Designing a minibinder against a NimA-like flavoprotein

The target is a nitroimidazole reductase NimA-like FMN-containing flavoprotein of the pyridoxamine 5'-phosphate oxidase superfamily.

Target sequence: MYRNDGFRELSRQECLRRLSQADVGRVIFTRDALPAVLPVNFLLEPDGTVLLRTSASSEMVRAVDGAVVAFEGDAFDAAAHAGWSVVVTGLASVVTDSTDHDRLTRSGLRSWVAWPDEVFVRIEPELVTGRELPGGRSMCEVSVAP

Starting binder sequence: SLAMVSKIFYGLQDVLEYRDKMTESDMKEFFRKMLKELNISVNDITKDDFKALRVNLKKFKGDLDYTDDDADKVLDLFIEYVEENR

A model of the two together, with the target as the first chain:
Amino acid sequence: MYRNDGFRELSRQECLRRLSQADVGRVIFTRDALPAVLPVNFLLEPDGTVLLRTSASSEMVRAVDGAVVAFEGDAFDAAAHAGWSVVVTGLASVVTDSTDHDRLTRSGLRSWVAWPDEVFVRIEPELVTGRELPGGRSMCEVSVAP
Amino acid sequence: SLAMVSKIFYGLQDVLEYRDKMTESDMKEFFRKMLKELNISVNDITKDDFKALRVNLKKFKGDLDYTDDDADKVLDLFIEYVEENR
Repeated sequence: MYRNDGFRELSRQECLRRLSQADVGRVIFTRDALPAVLPVNFLLEPDGTVLLRTSASSEMVRAVDGAVVAFEGDAFDAAAHAGWSVVVTGLASVVTDSTDHDRLTRSGLRSWVAWPDEVFVRIEPELVTGRELPGGRSMCEVSVAP
Repeated sequence: SLAMVSKIFYGLQDVLEYRDKMTESDMKEFFRKMLKELNISVNDITKDDFKALRVNLKKFKGDLDYTDDDADKVLDLFIEYVEENR
């Protein structure tokens, strides 16, 4: 479905395809009755599950385990007036199985920080939505109005 | 690694979705661009990675309408590309 603002809505597969190309996204969750946003490294599993690597002592982990959260990834090229944004909404859960944890440790999912108490969080892709700006005029002429 | 395999998996599904609009040459050019953008060297991709990709492409089709045979054809072309460029 097209909107008046020039964005094209992406199908679920188009969303997952774009999101898979990024390494960083943002978890949106509730902390102390307020919205919180935390940038994280992630991996998108073949079934569309978002996999995060973090500290077991993180306040994010306590806030998100067993809760519905949002995860957002994007990429924009200002010069080309192009880009996309994808949101995955679903149930977050902490990986507790030790065999699964060990497998995920070897997954190649990068982390910005080495945590001695690392834990993995999965976000189920219950709702996957996204939009793209399919390209436009060059930004080399800043005086040109739409 | 699982991260590398996952990223390639989604790229191959992109090719599979648009396979009817792509020549083999178009597909190989996509593979080149994909690996460059993902910063993946052809020398890092192992036989075990190809096996995982084959299983995953057949198991996790999602909303896409490709067959197992379609998945095999695109993956075989990707393997050919990788081996040609080692």

Every structure here is computed, and every verdict on binding comes from a prediction about the interface rather than a measurement.

What happens when Asp63Gln turns an acid in a binder loop into a neutral amide? Predicted binding is much weaker, so the starting design remains the parent, the best design so far on which each round builds. Asp63 only grazes the target's Arg12 and Gln13, yet with glutamine there the binder cannot be placed reliably. A negative charge near Arg12 may matter even without close contact.

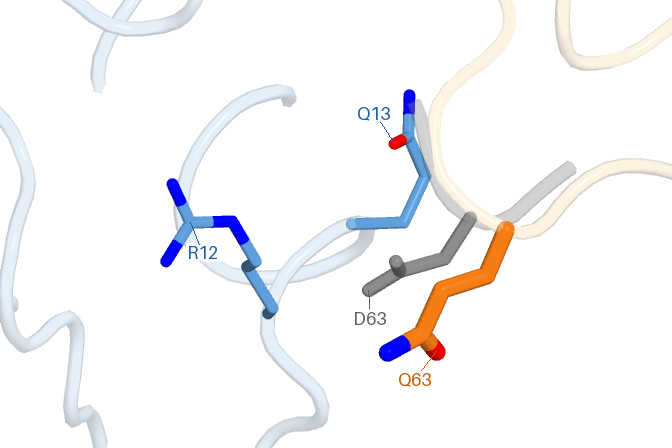
Asp63Gln is shown beside target Arg12 and Gln13, with the old side chain gray, the new one orange and the target's residues blue. Only one of the repeated predictions is pictured each time, with dashes for its possible hydrogen bonds; the text goes by what most predictions agree on, which may be fewer bonds.

What about going from amide to acid, with Gln13Asp in the binder's first helix? This replacement is predicted to improve binding and is carried forward. Both residues hydrogen-bond to the target's own Gln13, so the contacts do not explain the gain. Possibly an acid suits the neighborhood of the target's positively charged Arg17.

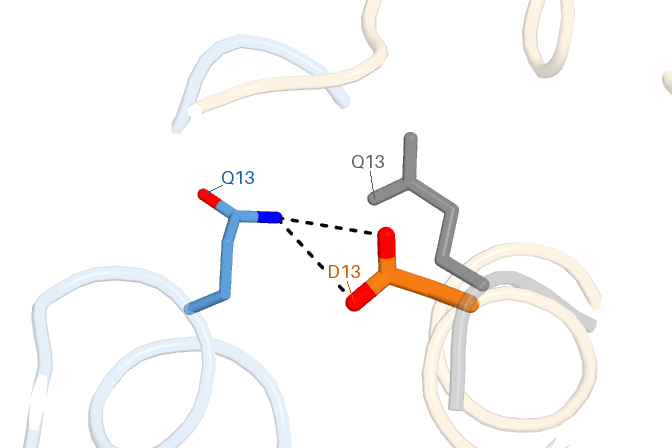
The binder's Gln13Asp is shown with the target's Gln13.

How does the binder's loop respond to a small side chain, Gly62Ser? The design is far less likely to bind, by the model, and the parent stays. Gly62 lightly brushes target Gln13, while the serine variant has no dependable placement. Glycine allows backbone shapes that other residues resist, and this loop may need one.

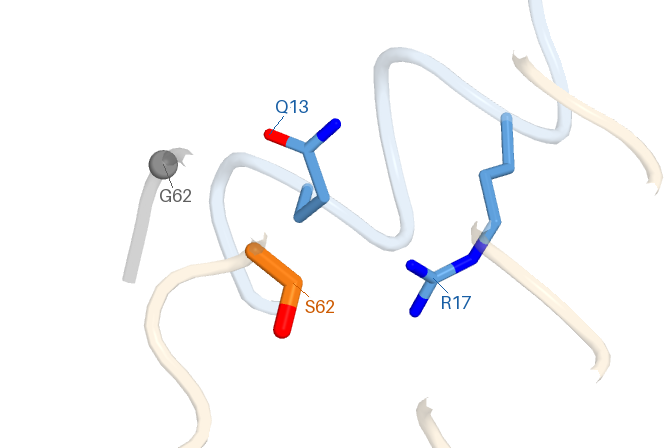
Gly62Ser appears with target Gln13 and Arg17.

Suppose the binder's third helix takes Asn56Tyr and Lys59Glu together: what follows? Predicted binding is stronger, and the pair enters the parent. Tyr56 rests against target Pro46 as asparagine did, and binder Ser6 now meets that proline too. Position 59 has no lasting target contact either way. Aromatic rings often stack well on proline, which could explain the gain, but neither replacement is tested alone.

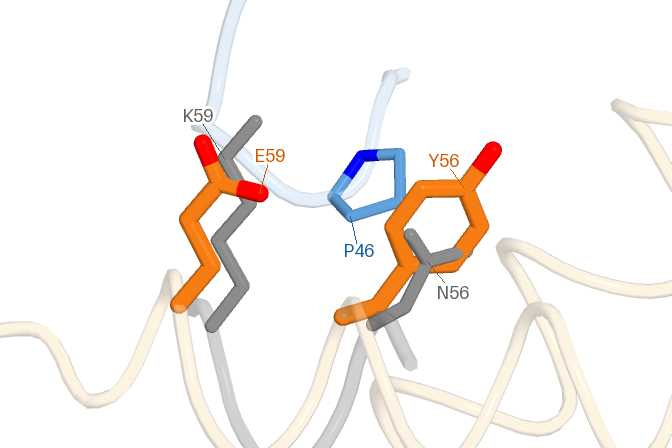
Asn56Tyr and Lys59Glu are drawn with target Pro46.

What should we expect from Asp14Glu in the binder's first helix, with Glu37Leu and Leu38Asn in its second? The combination is expected to help and becomes the parent. Asp14 lies against target Arg17 and Cys140, with a salt bridge to the arginine and hydrogen bonds to Ser138 and the Cys140 backbone. Glu14 keeps only the packing against Arg17. Position 37 gives up target Met139, and position 38 has no regular partner before or after. Binder Lys7 trades a salt bridge with target Asp23 for a hydrogen bond to the backbone of target Ser20. These changes, mostly losses, do not account for the improvement.

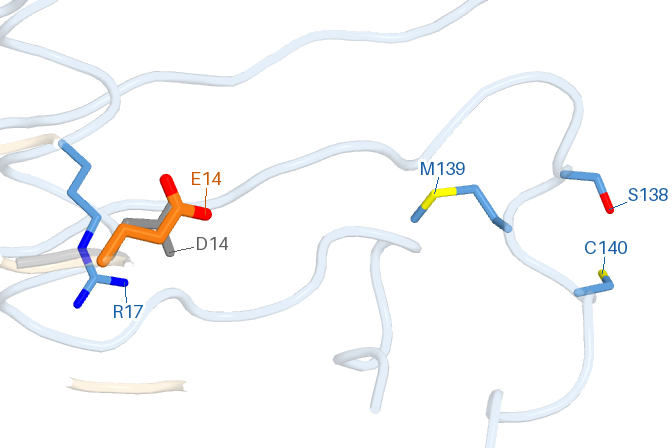
Asp14Glu is shown among target Arg17, Ser138, Met139 and Cys140.

Back in the binder's loop, how does Asp63His fare? It is predicted to impair binding and is dropped. Aspartate skims target Ser11, Arg12 and Gln13, whereas histidine holds no consistent contact, although the bridge from binder Lys7 to target Asp23 returns. Histidine and glutamine both remove the negative charge, which supports the inference that charge matters here.

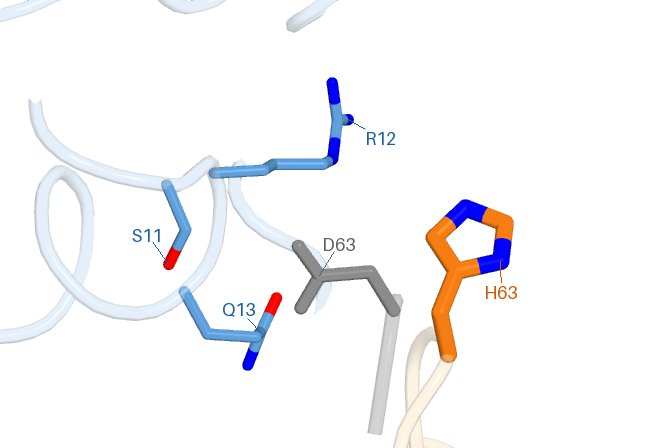
Asp63His appears beside target Ser11, Arg12 and Gln13.

What does a large ring do near the start of the binder's first helix, as in Ala3Tyr? Predicted binding is weaker, so alanine stays. Tyrosine keeps the packing against target Leu43 and Gly108 and the backbone hydrogen bond with Ser107. It even adds a hydrogen bond to target Asp23, which also pairs with binder Lys7 again. The contacts leave the loss unexplained, though the extra bulk may be awkward where the two backbones come so close.

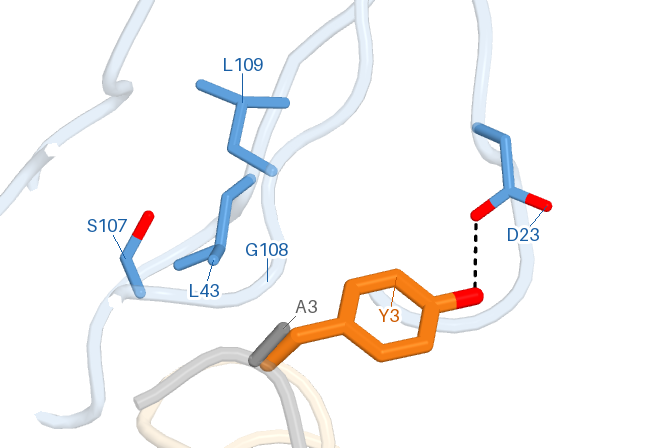
Ala3Tyr is drawn with target Asp23, Leu43, Ser107, Gly108 and Leu109.

What if Asp13Arg reverses a charge in the binder's first helix while Phe60Ile changes the loop? The pair is expected to hurt greatly and is not kept. In this parent, Asp13 hydrogen-bonds to target Gln13 and holds target Arg17 through a salt bridge and a backbone hydrogen bond. Arginine keeps only the Gln13 bond. Binder Glu17 also stops packing against Arg17, although binder Glu14 gains a bridge to it. Ile60 touches target Pro46 and Asp47 as phenylalanine does. Repulsion between the arginines is a plausible cause, but the lost ring may contribute.

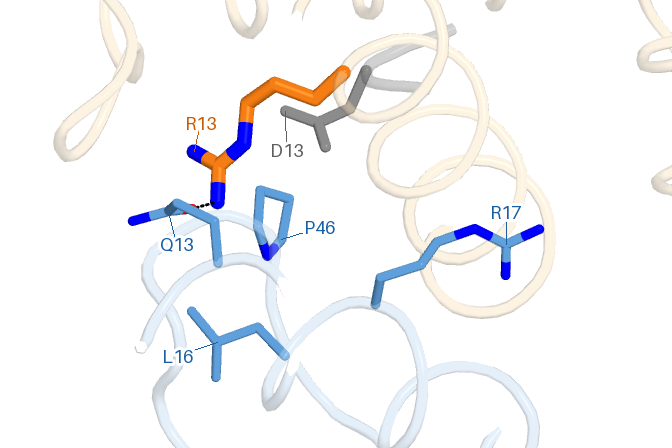
Asp13Arg is shown with target Gln13, Leu16, Arg17 and Pro46.

How does Lys7Leu, a hydrophobic replacement in the binder's first helix, compare with the parent? By the model, it is much less likely to bind, and lysine is retained. Lys7 hydrogen-bonds to the backbone of target Ser20, while leucine scarcely reaches Ser20 and Gln21. This polar patch seems to call for a long side chain that can donate a hydrogen bond.

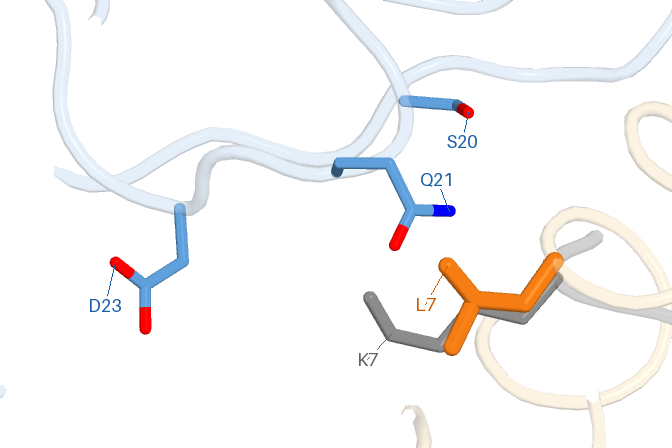
Lys7Leu appears with target Ser20, Gln21 and Asp23.

What comes of changing the binder's first helix, third helix and loop at once, with Asp13Leu, Tyr56Gly and Phe60Tyr? Predicted binding is far weaker, and the parent stands. No trustworthy arrangement of the complex emerges, so the new contacts are unknown. Leucine cannot reproduce the salt bridge to target Arg17, glycine has no ring to lay on target Pro46, and Tyr60 adds a hydroxyl to a ring that sat against Pro46 and Asp47. Any of these could contribute.

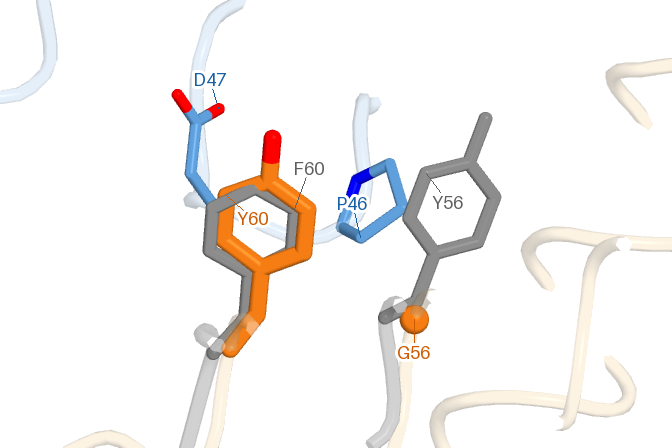
Phe60Tyr and Tyr56Gly are shown with target Pro46 and Asp47.

And if the binder's first helix takes Asp13Trp with Glu17Asp? This round is predicted to impair binding severely, and both replacements are discarded. Tryptophan spreads over target Gln13, Leu16 and Arg17 but makes none of aspartate's polar bonds, while the shorter acid at 17 still bridges to Arg17. Binder Ser6 loses its hydrogen bond to the target's Leu44 backbone, and binder Tyr10 comes off Arg17. The large ring may be nudging the helix out of position.

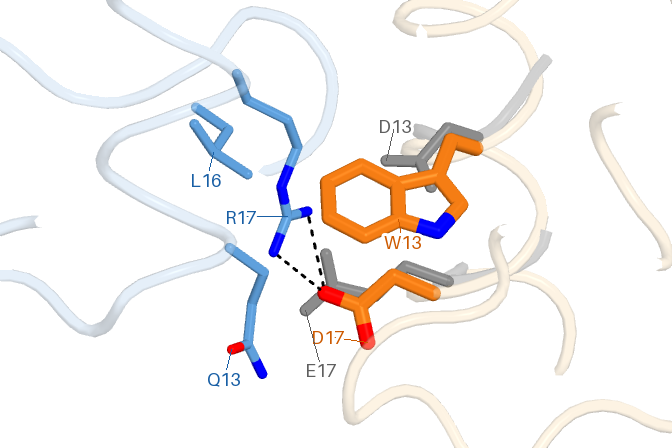
Asp13Trp and Glu17Asp are drawn beside target Gln13, Leu16 and Arg17.

Where do Leu2Phe and Glu14Leu in the binder's first helix, plus Leu64Met in the loop, take us? They are expected to hurt badly, leaving the parent unchanged. In the parent, Leu2 nestles against target Leu43, Glu45 and Ser107 and shares a backbone hydrogen bond with Ser107. Binder Glu14 leans on target Arg17, and binder Leu64 on target Gln13. The variant's position on the target is too uncertain to tell which change does the damage.

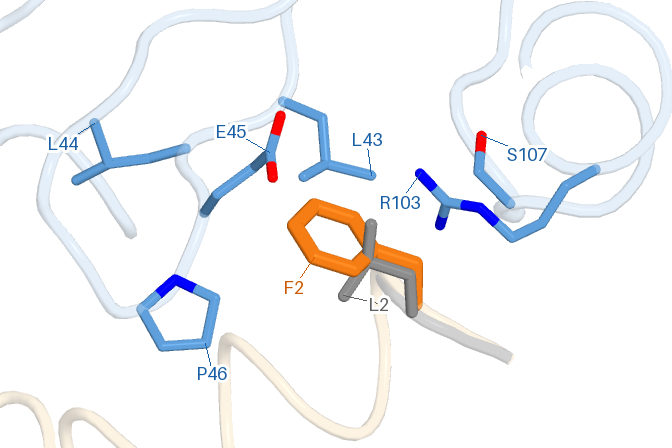
Leu2Phe, with the variant laid onto the parent's pose, is shown near target Leu43, Leu44, Glu45, Pro46, Arg103 and Ser107.

What is the effect of Ala3Gln and Ser6Gly in the binder's first helix, with Tyr56Phe in the third? Predicted binding is much weaker, and none is adopted. Gln3 still touches target Leu43 and gains a hydrogen bond to the Phe42 backbone, but loses Gly108 and the backbone bond with Ser107. Gly6 gives up serine's hydrogen bond to target Leu44 and its contact with Pro46. Phe56 stays on that proline, while binder Leu64 leaves target Gln13. The lost bonds to the target's backbone are reasonable suspects, though no replacement is isolated.

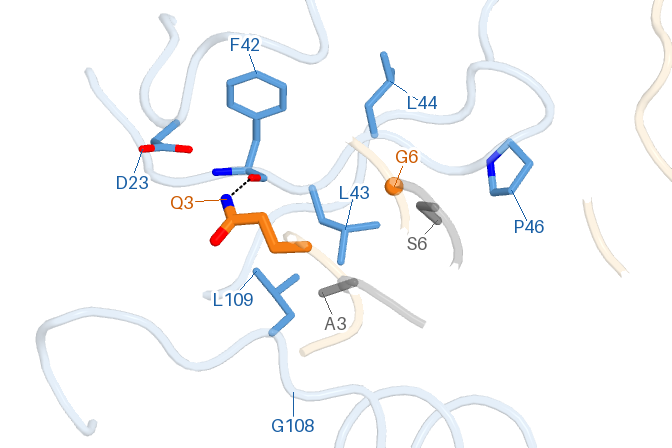
Ala3Gln and Ser6Gly appear with target residues including Phe42, Leu43, Leu44, Pro46 and Gly108.

At the far end of the binder's first helix, what do Glu17Gly and Tyr18Arg do? They make the design less likely to bind, by the model, and are set aside. Glu17 lies along target Arg17 and forms a salt bridge with it, whereas glycine hardly reaches it. Tyr18 has only glancing contact with target Glu14 and Arg17, and the new arginine finds no steady partner. Removing an acid and adding a base probably makes this stretch less attractive to Arg17.

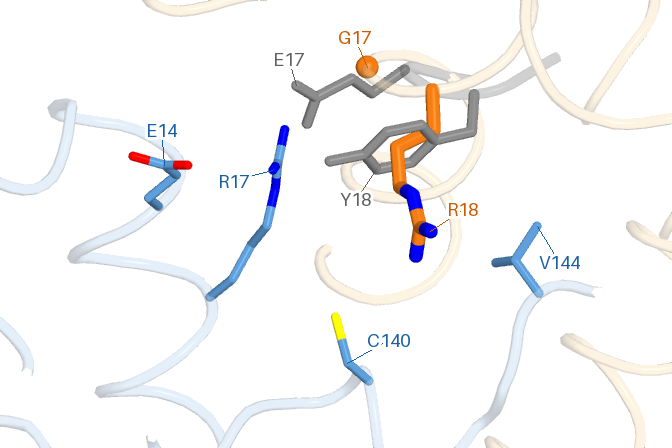
Tyr18Arg and Glu17Gly are shown with target Glu14, Arg17, Cys140 and Val144.

What happens when Glu14Asp restores the binder's original acid, alongside Arg19Ser just past the first helix and Tyr56Thr in the third? The set is predicted to impair binding sharply, so the parent holds. Asp14 adds a salt bridge to its packing against target Arg17, position 19 has no stable contact either way, and Thr56 still meets target Pro46. Elsewhere, binder Leu64 loses target Gln13, while binder Lys7 and Leu37 pick up target Asp23 and Gln21, respectively. Threonine may cover the proline less well than a ring, but the contacts give no clear cause.

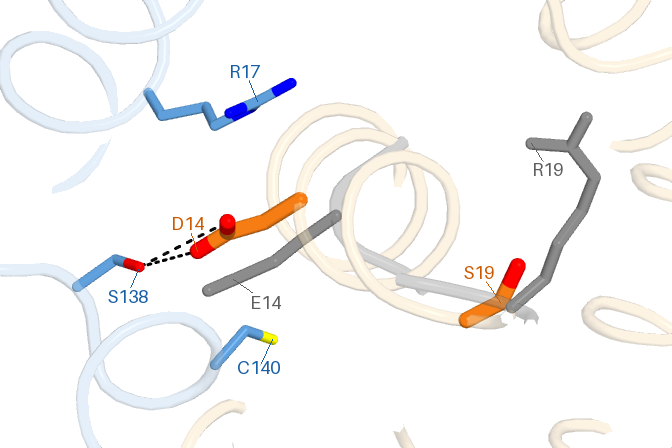
Glu14Asp and Arg19Ser are drawn with target Arg17, Ser138 and Cys140.

How does a different ring in the binder's third helix, Tyr56His, perform alone? It is expected to hurt, and tyrosine stays. Both rings sit against target Pro46, so the difference may lie in the quality of that packing. Histidine is smaller and more polar, and may offer proline a poorer surface.

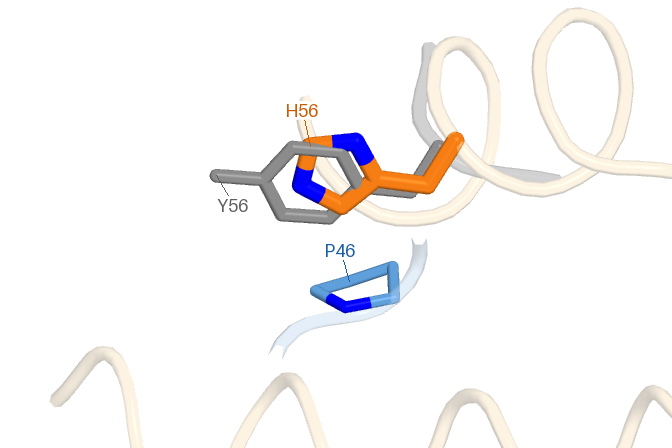
Tyr56His is shown beside target Pro46.

What about Ser1Ala at the binder's tip, combined with Glu17Gly in its first helix? Predicted binding is far weaker, and neither is kept. Serine and alanine alike make only faint contact with target Arg106, Ser107 and Gly108. Gly17 again forfeits the salt bridge and packing with target Arg17. Both rounds containing Glu17Gly fall behind, which suggests the acid matters, but the contacts do not explain why this one falls further.

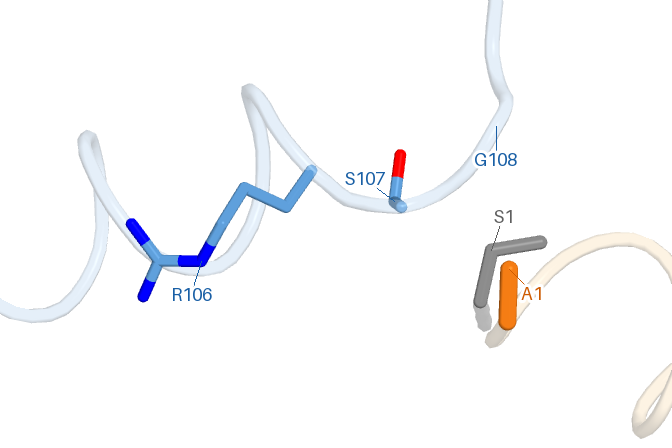
Ser1Ala appears with target Arg106, Ser107 and Gly108.

The best design overall is the parent formed in the fifth round, carrying Gln13Asp, Asp14Glu, Glu37Leu, Leu38Asn, Asn56Tyr and Lys59Glu. Its predicted binding is much stronger than that of the starting design, and its interface is modelled with confidence.

Final binder sequence: SLAMVSKIFYGLDEVLEYRDKMTESDMKEFFRKMLKLNNISVNDITKDDFKALRVYLKEFKGDLDYTDDDADKVLDLFIEYVEENR

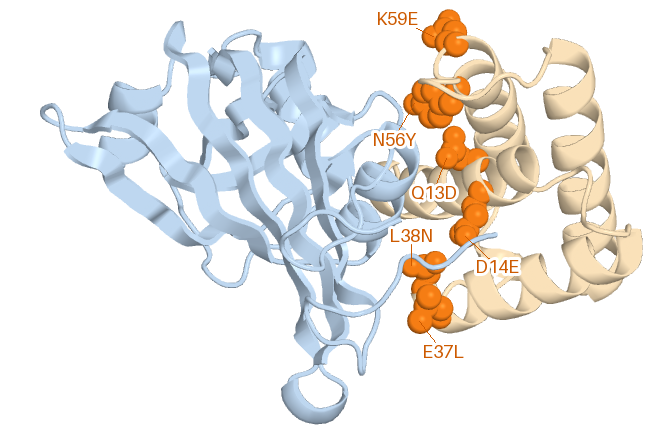
The whole final complex is shown with the target pale blue, the binder pale orange and the side chains that differ from the start as orange spheres.

So what does this target want from a binder? The predictions favor a first helix that bonds to the target's backbone: Leu2 and a small Ala3 at target Ser107, Ser6 at target Leu44, and a long hydrogen-bond donor, Lys7, at target Ser20. Binder Tyr10 spans the target's helix around Leu16 and its segment from Leu44 to Gly48, though no round tests a replacement for it.

The predictions also favor acids at binder positions 13, 14 and 17 around target Arg17, with the clearest support for Asp13. Target Pro46 is best served by the binder's aromatic Phe9, Tyr56 and Phe60, with tyrosine preferred to histidine at 56. In the binder's loop, the favored residues are flexible Gly62 and acidic Asp63, next to Leu64 on target Gln13.

The predictions disfavor a bulky ring at binder position 3, leucine at 7, and loss of the loop's glycine or charge. They also disfavor combinations that put a basic or hydrophobic residue at 13, glycine at 6 or 17, or a small side chain at 56. Extra contacts alone are a poor guide, since the salt bridge from binder Lys7 to target Asp23 returns in many designs whose predicted binding is weaker.